Side-chain chemistry of a minibinder against archaeal riboflavin kinase

This site on an archaeal riboflavin kinase poses a mixed chemical problem: aromatic and aliphatic side chains lie among charged ones, spread over helices, strands and loops. A binder has to cover nonpolar surface while accommodating the polar groups beside it. Ours has 81 residues and three helices. Every structure here, like every gain, loss or tie, is computed rather than measured.

Target sequence: MMKKERVYHSTVQLNGTVSSGLGRAHVFMSQPHYQEQFRTILGTTAWPGTLNITVEQDHFIQYIALRNKAGIDTLDADSHSLEQAMNVDVDAFEAMRVRGFLRDGISFGGATAYQAKISHNEQIIECAILIPDLTRHVDVVEVISGPFLRERLGIEDGDNVTLHVGE

Starting binder: MSEEEKELQKVFYKLFMIQKRIQKAETKEEAKPSSEAMKKLFDENLGKMFDVVEKYGYEELGDVLDAGVDEAKKAPDDDFN

Modelled complex:
Amino acid sequence: MMKKERVYHSTVQLNGTVSSGLGRAHVFMSQPHYQEQFRTILGTTAWPGTLNITVEQDHFIQYIALRNKAGIDTLDADSHSLEQAMNVDVDAFEAMRVRGFLRDGISFGGATAYQAKISHNEQIIECAILIPDLTRHVDVVEVISGPFLRERLGIEDGDNVTLHVGE
Amino acid sequence: MSEEEKELQKVFYKLFMIQKRIQKAETKEEAKPSSEAMKKLFDENLGKMFDVVEKYGYEELGDVLDAGVDEAKKAPDDDFN
Repeated sequence: MMKKERVYHSTVQLNGTVSSGLGRAHVFMSQPHYQEQFRTILGTTAWPGTLNITVEQDHFIQYIALRNKAGIDTLDADSHSLEQAMNVDVDAFEAMRVRGFLRDGISFGGATAYQAKISHNEQIIECAILIPDLTRHVDVVEVISGPFLRERLGIEDGDNVTLHVGE
Repeated sequence: MSEEEKELQKVFYKLFMIQKRIQKAETKEEAKPSSEAMKKLFDENLGKMFDVVEKYGYEELGDVLDAGVDEAKKAPDDDFN
């Protein structure tokens, strides 16, 4: 591997712990409308649920930067964190749009995805981070994947995981 | 909050209660009856979701969703992971 050319791949890592709870995305996961788009993002239909990761404070800035690239309001973040996020280089990441429902020019239920990999104890699984347009929390990341991640990785609430965003 | 919004809140509550059952499933086949129930309930109320956005705005739909989710999270569910 070339040491000084590492930047040709995404360098954003989000460390966190598996957390319990239902994210807003869960309402939408089973709908064929989203599953067809997830097939493009993941290469397969998604497990009908998300894995919630509570992000460590040291990584809030990177997550806010990804949300900013997606055009998602981060009013819940303090002004210092917002300023620092502006300095994170996220230009290389492909923000993939998940279209919501549309009727007569009115739309809702949209989201933005970033392709990612999740790792735990040297196992690495392809996934995506899903950021719904309606998301409000700055410290919880929702992850979608083909397999059921809790079973595949053997993880439960409180276990540490790392998200590697982009390629 | 209007009667229309209160009705939709109950719908989101029910949707999240169904999602809790999906979370207990170990395979897509085990989740299928719940996924189909969720799809049906969602489709039946999609128009109400659009109506709330049109009348009260996108953020209000989010607030109604949060209210339903908050109720579902408080429901007894100690058999779930």

Each candidate is made from the parent, the best design so far, and compared with it. Edited positions always belong to the binder.

1. F to L at position 50 gives much weaker predicted binding. In the parent, this helix 2 ring lies against target F101, L102, R103, I106 and F108. The candidate cannot be placed reliably, so its contacts are unknown. Leucine is also hydrophobic, which suggests that this patch needs the size or flat shape of phenylalanine.

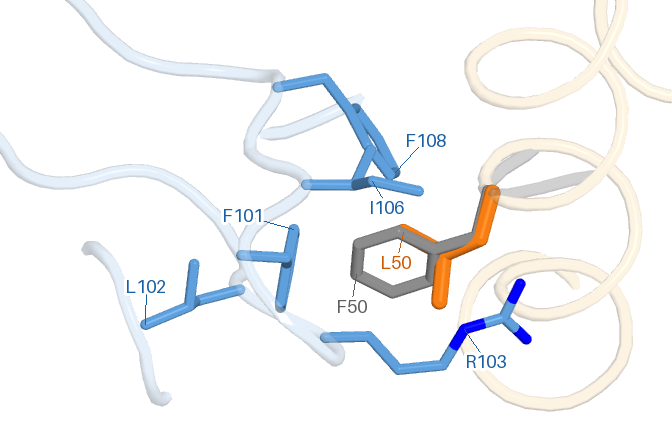
F to L at position 50, overlaid on the parent's pose, with the old side chain gray, the new one orange, and target F101, L102, R103, I106 and F108 blue. Here and below, any dashes link polar atoms that lie close in one sampled model; the description keeps to bonds found in a majority of the models.

2. With I to R at position 22 and K to H at position 28, the candidate is expected to be a much weaker binder. The parent's I22 touches target P48, while its K28 hydrogen-bonds to target T45 and rests against W47. No dependable pose emerges. Adding charge at a nonpolar contact or shortening the lysine's reach could each be responsible.

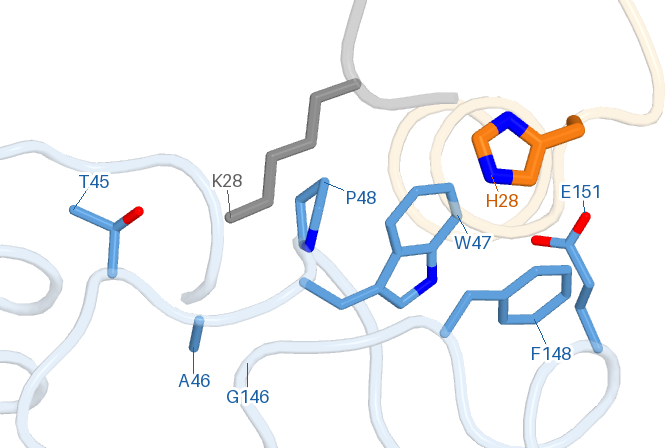
K to H at position 28, overlaid on the parent's pose near target T45, W47 and P48.

3. Changing Y to E at position 58 makes predicted binding stronger. The helix 3 tyrosine contacts target F108, D133 and L134. Glutamate keeps the F108 and L134 contacts and adds a hydrogen bond to the target's G109 backbone. That bond may explain the gain, although binder K28 loses its bond to the target's T45 backbone. This candidate becomes the parent.

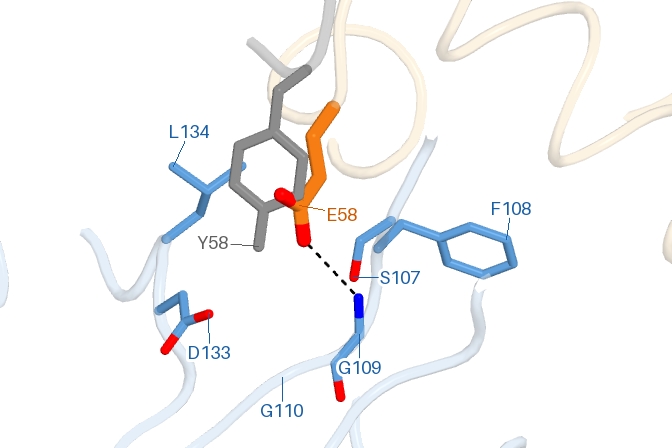
Y to E at position 58, with target F108, G109, D133 and L134.

4. E to K at position 26 comes with L to M at position 61, and predicted binding is stronger. At loop position 26, glutamate has no steady partner, whereas lysine meets target E151, a plausible charge match. Methionine keeps leucine's contact with target F108, and binder K28 gains hydrogen bonds to target T45 and G146. Neither edit can be credited alone, and both carry forward.

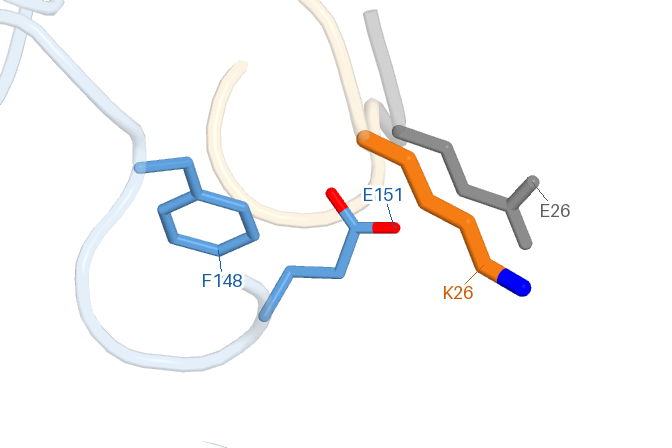
E to K at position 26 near target F148 and E151, with the old binder overlaid on the new pose.

5. M to F at position 38 and G to F at position 62 leave predicted binding about the same. Position 38 trades target S30 for V27. The parent's G62 only grazes target R24, while phenylalanine there reaches target R24, F28, F108, G109 and L134. Losses elsewhere, including binder L15 against target V27, may offset this extra packing, but the contacts do not settle it. The parent stays.

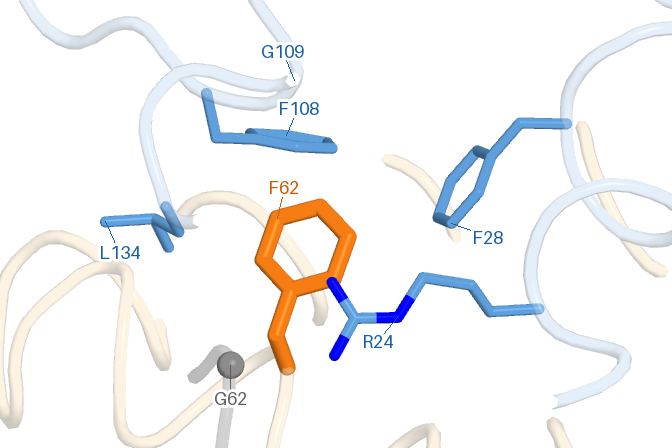
G to F at position 62, among target R24, F28, F108, G109 and L134.

6. The candidate with A to G at position 31 and F to Y at position 50 is expected to be a much weaker binder. In the parent, A31 touches target W47 and F50 fills the patch around target F101 and F108. The new pose is too uncertain to read. Glycine may loosen helix 2, and tyrosine's hydroxyl may be awkward to bury.

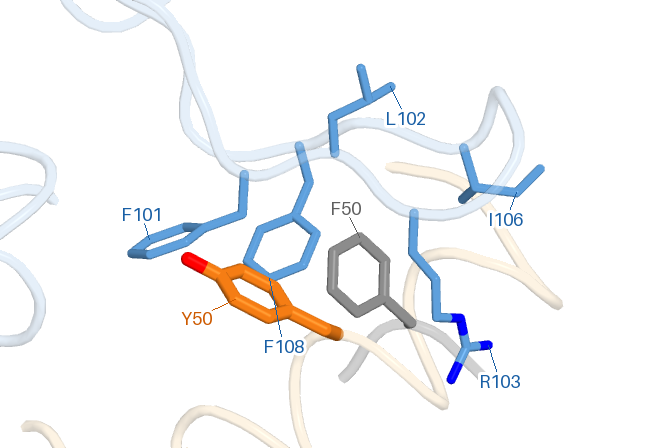
F to Y at position 50, overlaid on the parent's pose beside target F101, I106 and F108.

7. Predicted binding is much weaker with F to V at both positions 16 and 50. Position 16 still touches target L22. At position 50, valine keeps target R103, I106 and F108 but loses F101 and L102, and binder D51 loses its salt bridge to target R103. This fits a need for a large ring at 50, though either valine could also destabilize its helix.

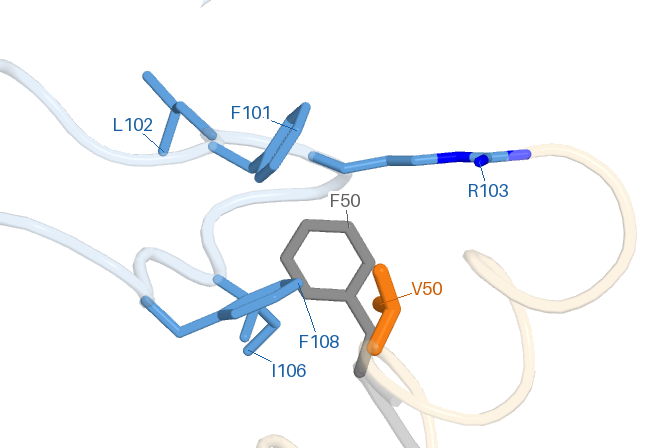
F to V at position 50, with target F101, L102, R103, I106 and F108.

8. Q to A at position 23 and K to E at position 28 yield what is expected to be a stronger binder. Glutamine makes only marginal contacts, whereas alanine sits against target S20 and its backbone hydrogen-bonds to target R150. Position 28 gives up bonds to target T45 and G146, keeps W47, adds F148, and bonds through its own backbone to target E151. The new fit seems to outweigh placing two acidic side chains close together. Both edits enter the parent, their separate shares unresolved.

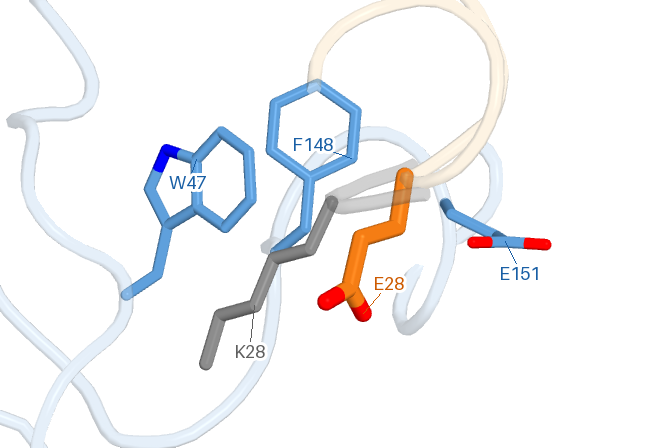
K to E at position 28 near target W47, F148 and E151, with the old binder overlaid on the new pose.

9. After E to D at position 28 and D to L at position 43, predicted binding is weaker. Aspartate retains none of glutamate's steady contacts with target W47, F148 and E151. The parent's D43 only brushes target Q31, and leucine finds no lasting partner. The contacts point toward position 28, although this pair cannot establish that.

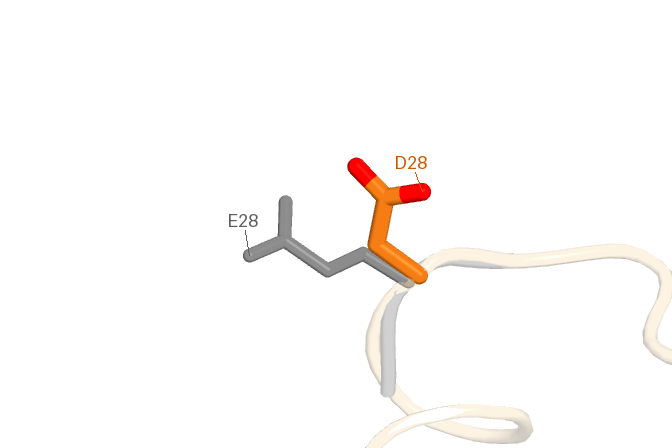
E to D at position 28, with the old binder overlaid on the new pose and no target residue close enough to draw.

10. Combining K to I at position 26 with G to W at position 47 makes predicted binding much weaker. The parent's K26 now only skims the target near E151 and E156, and its G47 lies at the edge of target R103. The candidate has no trustworthy placement. Tryptophan may crowd the interface, while isoleucine removes a positive charge from acidic surroundings.

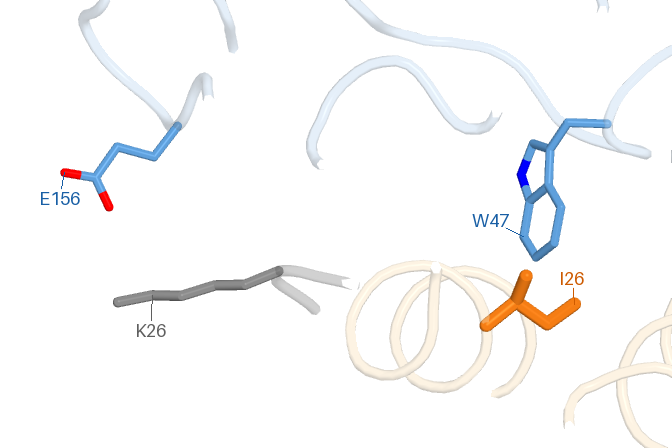
K to I at position 26, overlaid on the parent's pose with target W47 and E156.

11. L to W at position 46 plus L to Q at position 65 is expected to give a much weaker binder. The first leucine contacts target F101 and F108, the second target R24 and F28. Without a reliable new pose, we can only infer that tryptophan is too bulky, glutamine too polar, or both.

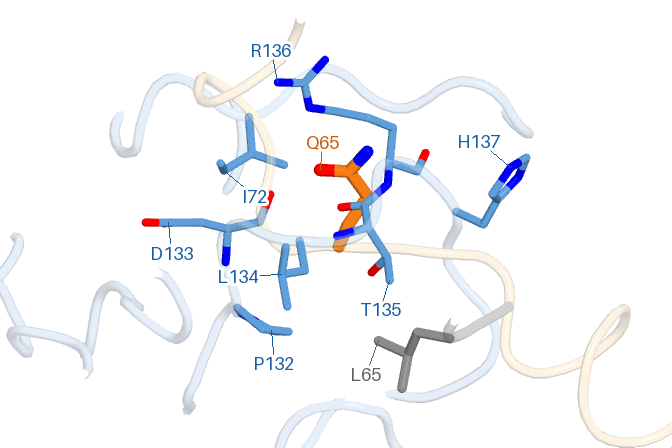
L to Q at position 65, overlaid on the parent's pose with target residues including D133, L134 and R136.

12. For L to D at position 46 with A to M at position 72, predicted binding is weaker. Aspartate loses leucine's contacts with target F101 and F108, understandably for a carboxylate facing aromatic rings. Position 72 goes from grazing target L22 to touching G21, while binder F16 and Q19 both lose target L22. Either region could account for the decline.

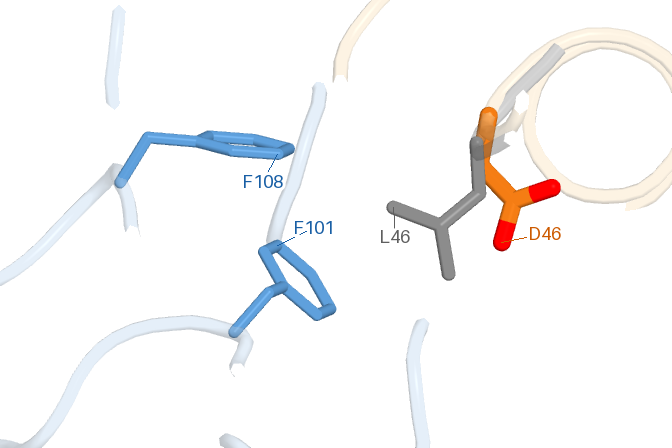
L to D at position 46, beside target F101 and F108.

13. On its own, E to D at position 28 gives weaker predicted binding. The contacts with target W47, F148 and E151 disappear again, and binder T27 and S35 lose target E151 and W47, respectively. Charge is unchanged, so the likely cause is aspartate's shorter reach or different backbone preferences. This edit could suffice to explain candidate 9.

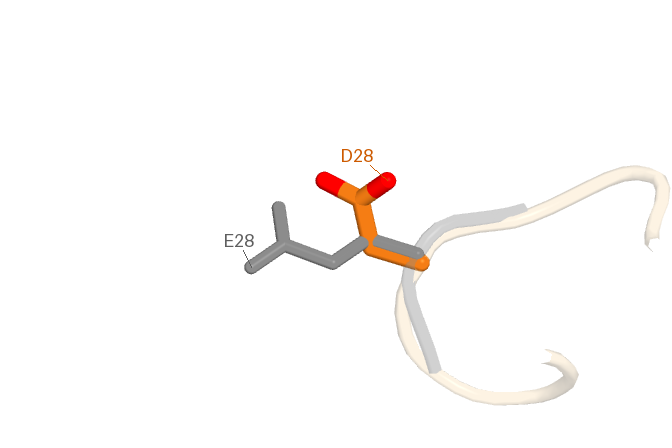
E to D at position 28 alone, with the old binder overlaid on the new pose and no target residue within drawing range.

14. With L to S at position 15, the candidate is expected to be a much weaker binder. This helix 1 leucine covers target V27, whereas serine hydrogen-bonds to target H26. Binder F16 also loses target R24 and V27, and binder Q19 loses target L22. One new hydrogen bond apparently cannot repay the packing lost along the helix.

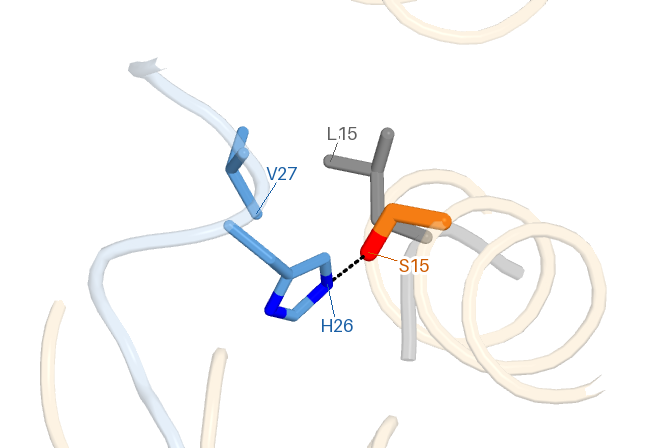
L to S at position 15, with target H26 and V27.

15. T to S at position 27 and D to P at position 66 make predicted binding much weaker. The parent's T27 touches target E151, and its D66 forms a salt bridge with target R24. Neither replacement holds a steady contact, and the binder adopts a different pose. Proline may distort helix 3 as well as removing the charge, but its effect is not isolated.

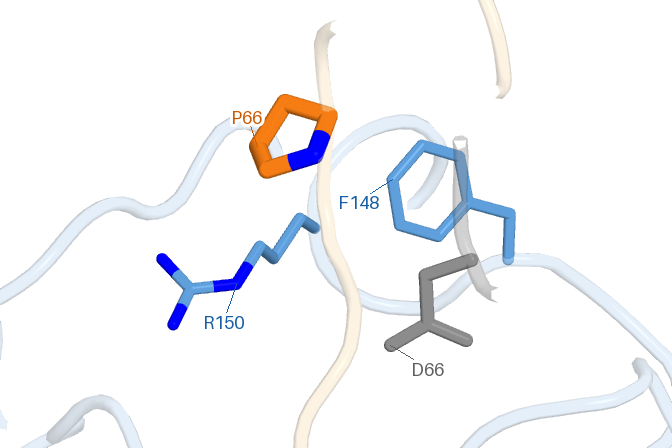
D to P at position 66, with the old binder overlaid on the new pose and target F148 and R150 drawn.

The best design overall is candidate 8, which is expected to be a much stronger binder than the start. It carries A23, K26, E28, E58 and M61.

Final binder: MSEEEKELQKVFYKLFMIQKRIAKAKTEEEAKPSSEAMKKLFDENLGKMFDVVEKYGEEEMGDVLDAGVDEAKKAPDDDFN

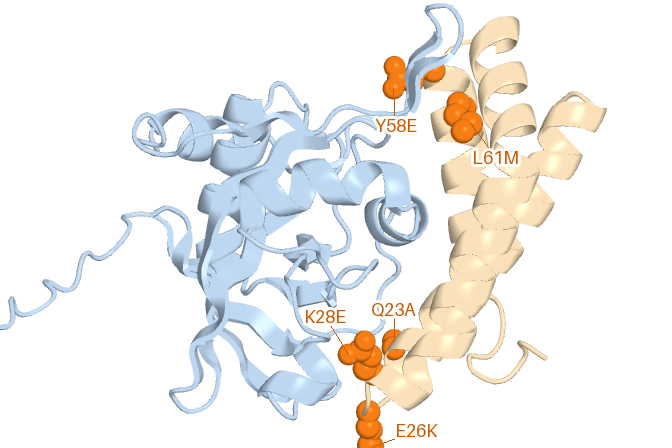
The final complex, with the target pale blue, the binder pale orange, and side chains that differ from the start as orange spheres.

Against this target, the predictions favor a closely fitted hydrophobic face. Binder F42, L46, M49, F50, V53 and M61 cover the region around target F101, I106 and F108, with phenylalanine preferred at 50. Binder L15 and F16 cover the stretch from target L22 to V27, and position 15 favors nonpolar bulk over a small hydrogen-bonding group.

Around that face, the predictions favor glutamate over aspartate at binder position 28, beside target W47 and F148, and glutamate over tyrosine at 58, although its bond to target G109 is absent from the final model. Binder A23, K26 and M61 have support only from paired edits. The modelled interface also includes hydrogen bonds from binder Q19 to target G23 and N52, and salt bridges from binder D51 and E54 to target R103 and from binder D66 to target R24.

The clearest changes to avoid are smaller side chains at binder positions 15, 28 and 50. Paired edits also caution against charged or oversized residues at 46, a polar residue at 65, tryptophan at 47, and new glycine or proline within the helices. Extra contacts alone do not guarantee stronger predicted binding.